Substitutions in an antibody Fv against a bacterial MbtH family protein

The target was a bacterial MbtH family protein: MTTHTIEPVHACLVLTNAEEQYSLWPAGIEVPAGWSVAHRAESREAAIAYVESHWTDMRPASLRT

The starting Fv, with heavy and light chains each numbered sequentially: VH: QVQLVQSGAEVKKPGSSVKVSCKASGGTLRLYAISWVRQAPGQGLEWMGWIVAILGKTNYAQKFQGRVIITADESSNTAYMELNSLKSEDTAVYYCAKSKYLLDYFGTILRLNAMDIWGQGTMVTVSS VL: DIVLTQTPLSLPVSLGDQASISCRSSQSLLTDSGINYLHWYLQKPGQSPKLLIYKASRRFSGVPDRFSGSGSGTDFTLKISRVEAEDLGVYFCSQDLNPDDPTFGAGTKLELK

Here is the predicted structure of the unmutated complex.
């Protein structure tokens, strides 16, 4: 049986912007302007889980101060 | 905070079309999914479709396929819903609402968040 | 389509009562990461709907703590610990587990006896 029990580190990025919006992004592709890396996940499923746990305040960050 | 302001009430004849606008302020439409939801008098809420403005990607409820067109104009920060071939049962208040979304690299919508900001609604009356 | 069934459809109350509204889903709304894609909205008379609770139990900003959501999978409950006059209106549950097929429950009207 061939299983891949260890994903490469940073296999999937979670990107965010100044309004705390999220996007999944491949680790090997240049991050677009206006986005920064919020999290580096070992899998796509882990990246989705990160976003789901961090949608705790739905207002844009610019409105919370 | 984002605000959504919709166009005014409309009275239409059967067989015609209506186009309702939804202008965003305090934020940019391109960051959100904009849904259209209608409510017939005294009735519940019915989802019609959404647009993800940055991609121009739309999705429509099967009931409205072929009759509804949802668009967005980033330069005016406005989304539109056009409903064609109007019938009397299309008499309703039409709402726009925004939500956050999660895309993958290929443009697939993986998740939505709840519709947190709604427009004030646009009454469309279809009568002869 | 995922069908949401709300009970009761009408809930007469006195001010100060506890109220409890049920939403049952035809399919589980729980993801592998333990998140339920079930939300609650209040539509007060003459107003657009407003978000109260998202992801089953999370209160939206500005929502009083007398509102609470609970449940998982197919069975969900919205509770109001002490009903106030501004709480009257129609409560809708909604799901968007599949982003291509969001649906709403039929609504529960909270009204004075």
């Amino acid at each position: 049986m061939t299983t891949h029990t260890i994903e490469p580190v940073h296999a999937c990025l979670v990107l965010t912007n100044a309004e705390e919006q999220y996007s999944l992004w491949p680790a090997g592709i240049e991050v677009p302007a206006g986005w920064s890396v919020a999290h580096r996940a070992e899998s796509r499923e882990a990246a989705i889980a990160y976003v789901e746990s961090h949608w705790t305040d739905m207002r844009p960050a610019s409105l919370r101060t | 905070q984002v605000q959504l302001v919709q166009s005014g009430a409309e009275v239409k004849k059967p067989g015609s079309s209506v186009k309702v606008s939804c202008k965003a302020s305090g934020g940019t439409l391109r960051l959100y999914a904009i849904s259209w939801v209608r409510q017939a008098p005294g009735q519940g809420l019915e989802w019609m479709g959404w647009i993800v403005a940055i991609l121009g990607k739309t999705n429509y409820a099967q009931k409205f396929q072929g009759r509804v067109i949802i668009t967005a104009d980033e330069s005016s920060n406005t989304a539109y819903m056009e409903l064609n071939s109007l019938k009397s049962e299309d008499t309703a208040v039409y709402y726009c609402a925004k939500s956050k979304y999660l895309l993958d690299y290929f443009g697939t919508i993986l998740r939505l968040n709840a519709m947190d900001i709604w427009g004030q609604g646009t009454m469309v009356t279809v009568s002869s | 389509d995922i069908v949401l069934t709300q009970t009761p459809l009408s809930l007469p109350v006195s001010l100060g009562d506890q109220a409890s509204i049920s939403c049952r889903s035809s399919q589980s709304l729980l993801t592998d990461s333990g998140i339920n894609y079930l939300h609650w909205y209040l539509q007060k008379p003459g107003q657009s709907p407003k978000l109260l609770i998202y992801k089953a139990s999370r209160r939206f900003s500005g929502v009083p703590d007398r509102f609470s959501g609970s449940g998982s999978g197919t069975d969900f409950t919205l509770k109001i610990s002490r009903v106030e006059a501004e709480d009257l209106g129609v409560y809708f549950c909604s799901q968007d587990l599949n982003p291509d097929d969001p649906t709403f429950g039929a609504g529960t009207k909270l009204e004075l006896k």

All structures and outcomes here were computed rather than measured, so real binding may differ.

Round 1 tried heavy L112R in CDR-H3, where the leucine only grazed target W55. There was reason to expect binding neither stronger nor weaker, and the parent sequence stayed. Arginine grazed W55 too, while heavy L31 traded its packing on target Q21 for a backbone hydrogen bond. Position 112 was probably too peripheral for the charge to matter.

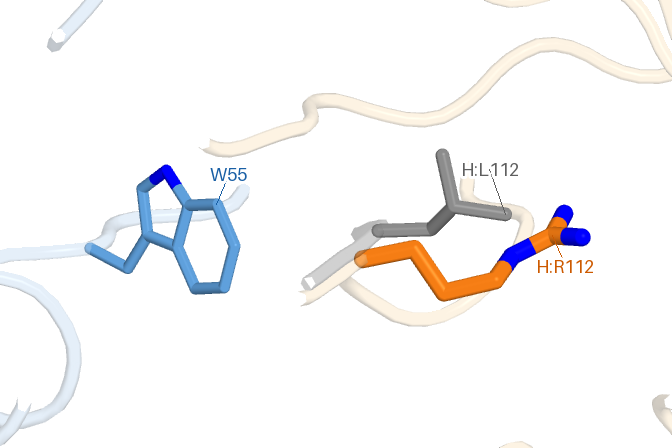
Heavy L112R beside target W55, with the old side chain gray, the new one orange and target residues blue, as in all the close-ups. Throughout, dashed lines are the polar contacts of just the one model drawn; the discussion ignores those that don't recur across predictions.

Round 2 tried light S61K in CDR-L2, where the serine had no consistent contact with the target. In the prediction it appeared neutral and was not kept. The lysine hydrogen-bonded to the backbone of target D57 and formed a backbone-to-backbone bond with M58. Those new bonds brought no evident gain, and the contacts alone did not explain why.

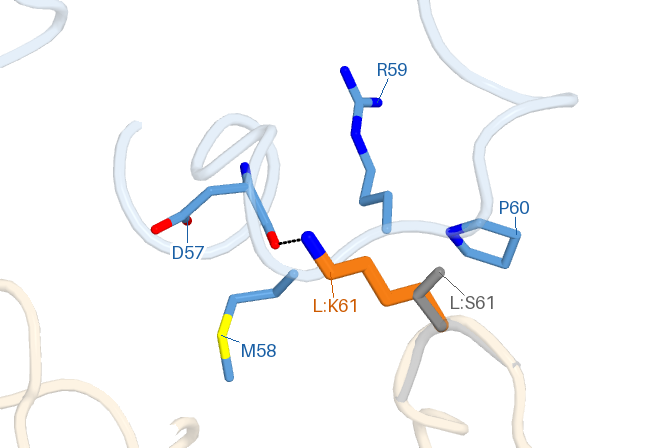
Light S61K near target D57, M58, R59 and P60, with the old binder laid onto the new pose.

Round 3 tried heavy R111W, replacing a CDR-H3 arginine that formed a salt bridge with E52 on the target's helix. It was predicted to be unfavorable for binding and was dropped. The variant could not be placed reliably on the target, so its contacts were unknown. Tryptophan cannot pair with a carboxylate as arginine does, and its rigid ring may also have fitted poorly.

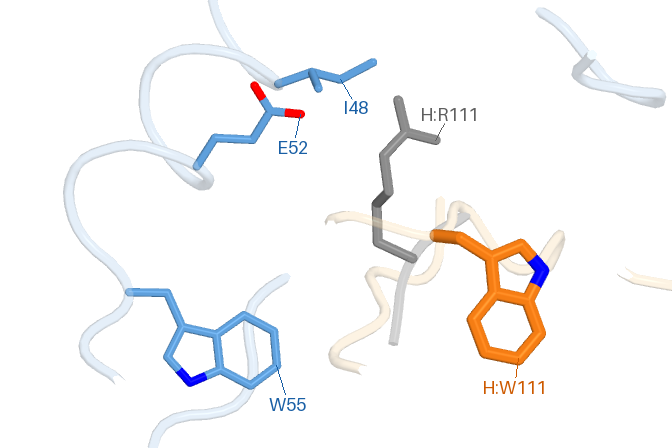
Heavy R111W with target I48, E52 and W55.

Round 4 tried heavy L102N. This CDR-H3 leucine nestled between the target's strand residues Y22, S23 and L24 and its V51 and W55. The modelled variant was seemingly a far weaker binder, and the leucine stayed. No trustworthy pose emerged. Asparagine is close to leucine in size, so the likely problem was a polar amide in a largely hydrophobic pocket.

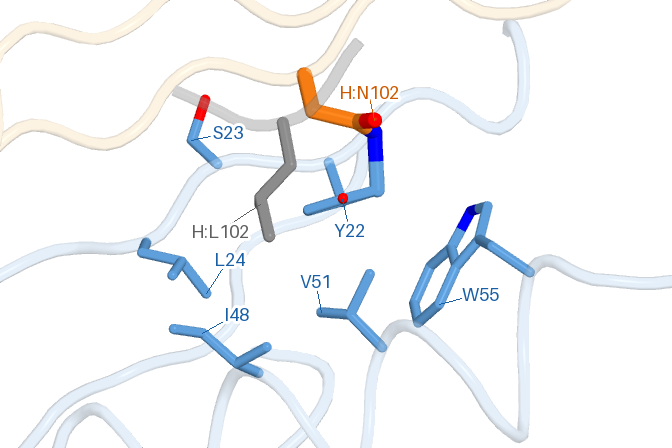
Heavy L102N among target Y22, S23, L24, I48, V51 and W55.

Round 5 combined heavy Y32S, L102D, R111K and L112A. In the parent sequence, Y32 in CDR-H1 brushed target P60, L102 filled its pocket, R111 paired with target E52, and L112 grazed target W55. The computed verdict was greatly reduced binding, and the set was discarded. The pose was again uncertain. Given round 4, burying an aspartate at 102 was a plausible cause, but no single substitution could be blamed.

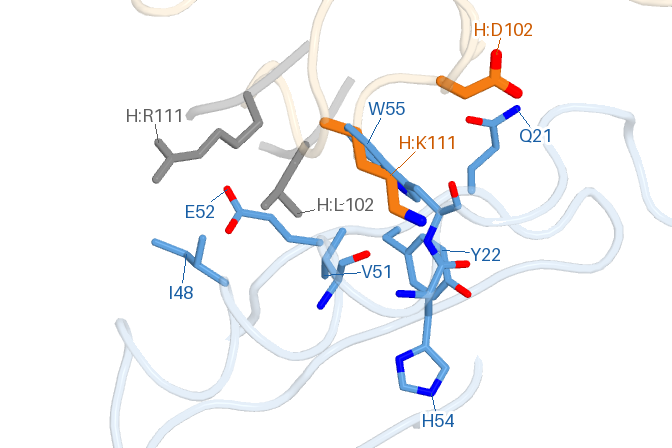
Heavy L102D and R111K near target Y22, V51, E52 and W55, with the variant laid onto the earlier design's pose.

Round 6 tried heavy N113M in CDR-H3, where the asparagine lay against target W55 and M58. There was reason to expect about the same binding, so the parent sequence was retained. Methionine rested on the same residues. Apparently a more hydrophobic side chain here was not enough by itself to help.

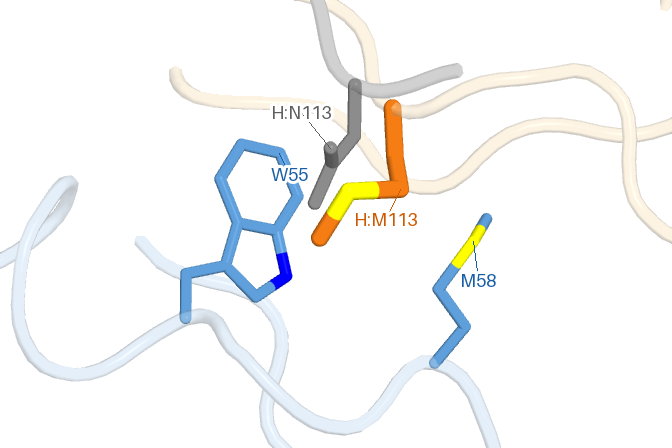
Heavy N113M against target W55 and M58.

Round 7 combined heavy K100R and N113L with light T31S and Y54D. Heavy K100 in CDR-H3 only skimmed target Q21, W55, D57, M58 and R59, while heavy N113 lay on W55 and M58. Light T31 in CDR-L1 brushed target E52, and the framework residue light Y54 hydrogen-bonded to the target's T56 backbone and leaned on M58. Together the substitutions appeared to boost predicted binding, and this variant became the parent sequence.

Heavy R100 now hydrogen-bonded to the backbone of target E19 and E20 and packed on W55, which heavy L113 also touched. Neither new light residue held a steady contact. Elsewhere, heavy L103 gained a backbone bond to target S23, light S33 bonded to the E45 backbone, and light I35 reached A49, while heavy D116 left M58. The arginine's bonds offered an explanation, though this round could not apportion credit.

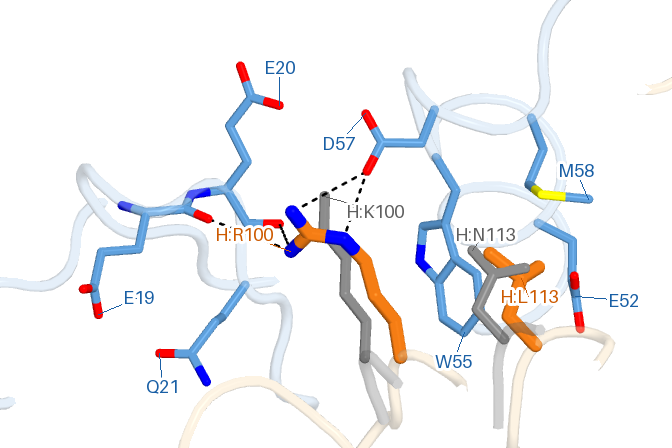
Heavy K100R and N113L with target E19, E20, Q21, W55 and M58.

Round 8 tried heavy L110W in CDR-H3, where the leucine sat against L24 on the target's strand and R44 on its helix. It was predicted to be very unfavorable for binding and was rejected. The model found no dependable placement. Since both residues are hydrophobic, the likelier trouble was that tryptophan was too bulky for the gap.

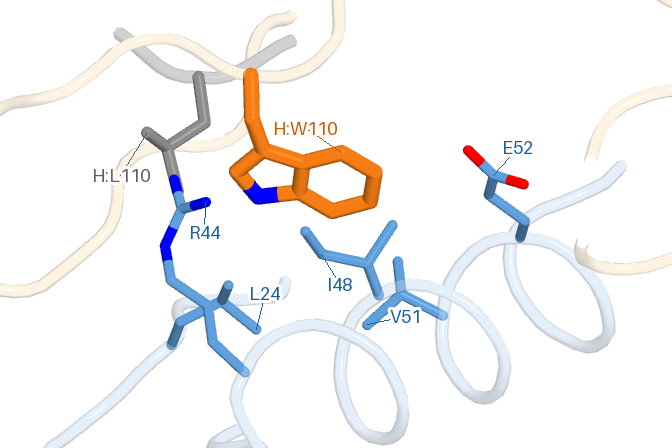
Heavy L110W near target L24, R44 and I48.

Round 9 tried heavy L31N in CDR-H1, where the leucine packed against target E19 and Q21. Modelled with the target, the variant was seemingly a weaker binder and was set aside. Asparagine touched target P60 instead. Heavy Y101 lost a hydrogen bond to target Q21, although heavy R100 gained one to the M58 backbone. Leucine probably covered the aliphatic parts of E19 and Q21 and helped hold that edge in place.

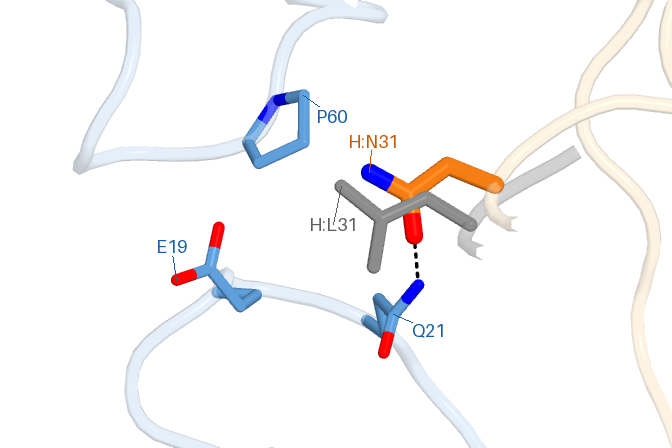
Heavy L31N with target E19, Q21 and P60.

Round 10 tried heavy R100K, reverting the arginine that bonded to the target's E19 and E20 backbone and packed on W55. The predicted verdict was reduced binding, so arginine stayed. Lysine kept the W55 contact but lost the hydrogen bonds. This isolated one part of round 7 and suggested that positive charge was insufficient without arginine's reach and its broad, hydrogen-donating guanidinium group.

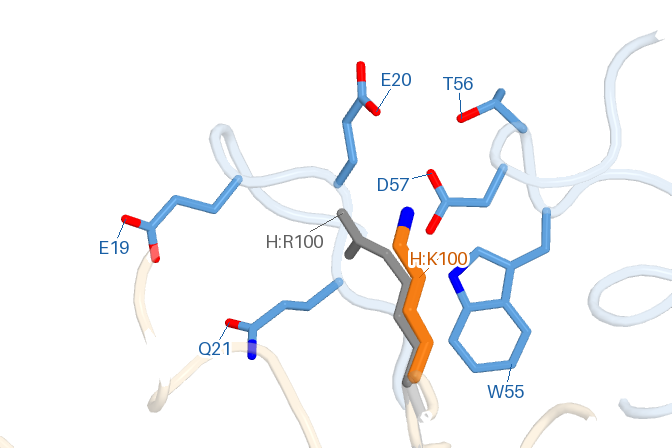
Heavy R100K near target E19, E20, Q21 and W55.

Round 11 combined heavy R111M and L113V with light D32N and I35L. Heavy R111 paired with target E52, and heavy L113 lay on W55. In CDR-L1, D32 sat near the like-charged target E45, and I35 packed on A49 and E52. There was reason to expect much weaker binding, and none of the substitutions was carried forward.

Heavy M111 packed on target V51, E52 and W55 without a salt bridge, and heavy V113 still touched W55. Light N32 only brushed target E45, and light L35 kept E52 but lost A49. The hydrogen bonds from heavy Y101 to target Q21 and from light S33 to the E45 backbone also disappeared. Losing the salt bridge fitted round 3 as a cause, but any benefit from removing the repulsion at E45 could not be separated out.

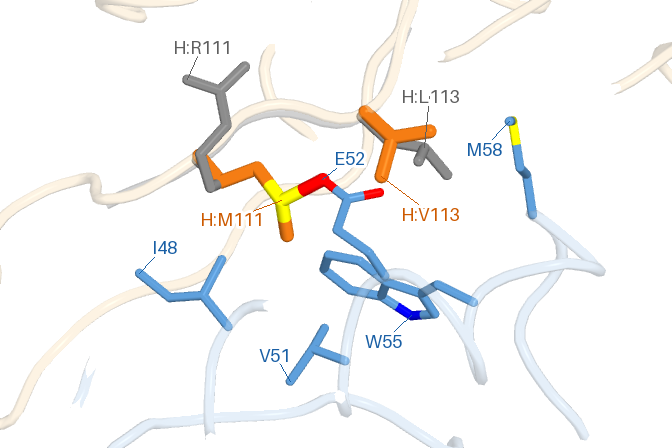
Heavy L113V and R111M with target V51, E52, W55 and M58.

Round 12 tried heavy L103Y in CDR-H3, where the leucine used its backbone to hydrogen-bond with S23 and L24 on the target's strand. In the model it appeared to boost binding, and it entered the parent sequence. Tyrosine kept the backbone pairing with L24 and packed on S23 in place of that hydrogen bond, while heavy R111 gained contact with target I48. The ring probably added useful surface without disturbing the pairing with L24.

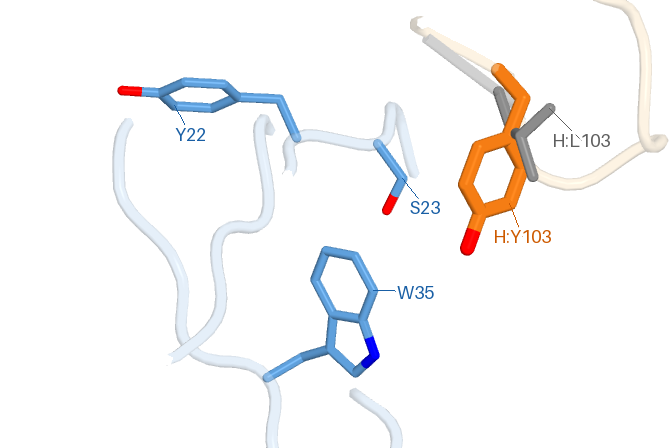
Heavy L103Y beside target Y22, S23 and W35.

Round 13 tried heavy R100H. The arginine bonded to the backbone of target E19 and E20 and now lay against both W55 and M58. The substitution was predicted to be unfavorable for binding and was not adopted. Histidine retained only the W55 contact. Like lysine, it missed the backbone bonds, supporting the inference that these were arginine's main contribution.

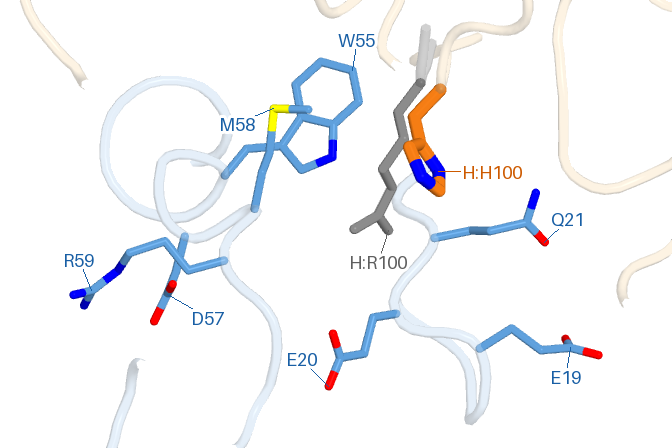
Heavy R100H with target E19, E20, W55 and M58.

Round 14 tried heavy I54K in CDR-H2, where the isoleucine made no lasting contact with the target. The modelled variant was seemingly a stronger binder and became the parent sequence. Lysine hydrogen-bonded to target Q21, although heavy R100 lost its bond to the E20 backbone and heavy R111 left I48. A long polar side chain apparently put an idle position to use, enough to outweigh those losses.

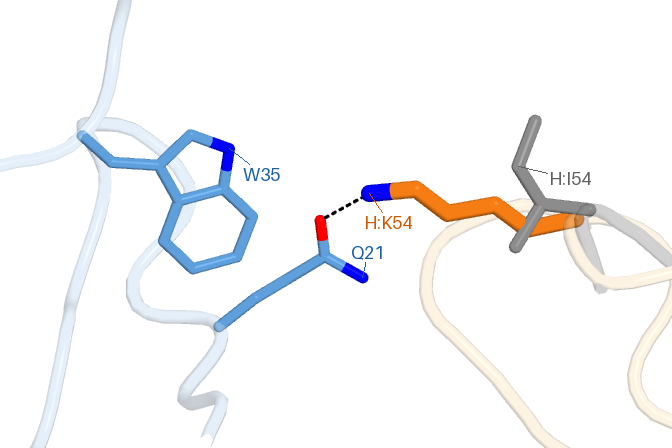
Heavy I54K near target Q21 and W35.

Round 15 tried heavy L102F, replacing the leucine enclosed by target Y22, S23, L24, V51 and W55. The computed verdict was reduced binding, and leucine was retained. Phenylalanine stayed in the pocket, losing S23 and reaching I48. Heavy Y103 gained a backbone bond to target S23, and light I35 packed on A49. The contacts did not explain the decline, though a larger, flat ring may have suited the pocket less well than a branched side chain.

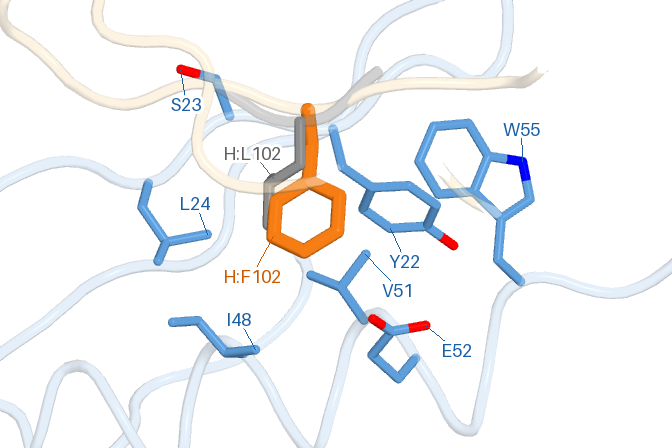
Heavy L102F among target Y22, S23, L24, I48, V51 and W55.

The best design overall came from round 14 and carried heavy I54K, K100R, L103Y and N113L with light T31S and Y54D. It had a confidently modelled interface and was predicted to bind far better than the starting Fv.

Its sequence was: VH: QVQLVQSGAEVKKPGSSVKVSCKASGGTLRLYAISWVRQAPGQGLEWMGWIVAKLGKTNYAQKFQGRVIITADESSNTAYMELNSLKSEDTAVYYCAKSRYLYDYFGTILRLLAMDIWGQGTMVTVSS VL: DIVLTQTPLSLPVSLGDQASISCRSSQSLLSDSGINYLHWYLQKPGQSPKLLIDKASRRFSGVPDRFSGSGSGTDFTLKISRVEAEDLGVYFCSQDLNPDDPTFGAGTKLELK

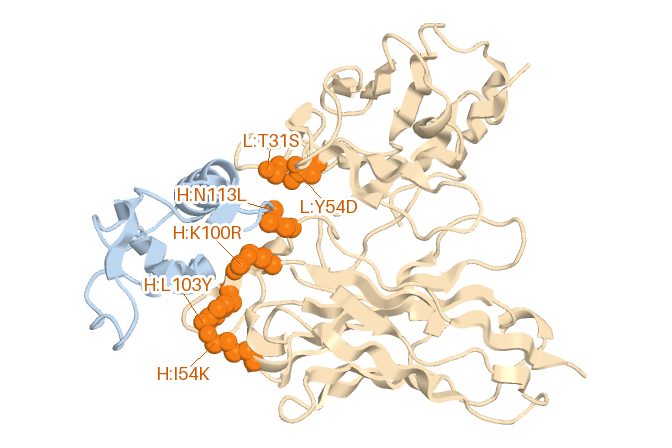
The final complex, with the target pale blue, the binder pale orange and side chains that differ from the start shown as orange spheres.

The predictions favored an interface carried mainly by CDR-H3, with leucine at heavy 102 in the target's Y22, L24, V51 and W55 pocket and another at heavy 110 against L24 and R44. Tyrosine suited heavy 103, pairing through its backbone with target L24 and, in the final model, packing on S23 and W35. Arginine was preferred at heavy 100 for the target's E19 backbone and at heavy 111 for E52. Around target Q21, the models favored leucine at heavy 31 and lysine at heavy 54. Heavy D104 paired with target R44, heavy Y105 lay on W25, P26 and I29, and light Y37 bonded to E52, but these positions were never varied.

The changes to avoid, by these predictions, were polar residues or phenylalanine at heavy 102, tryptophan at heavy 110 or 111, lysine or histidine at heavy 100, and asparagine at heavy 31. The single substitutions at heavy 112, heavy 113 and light 61 made little predicted difference.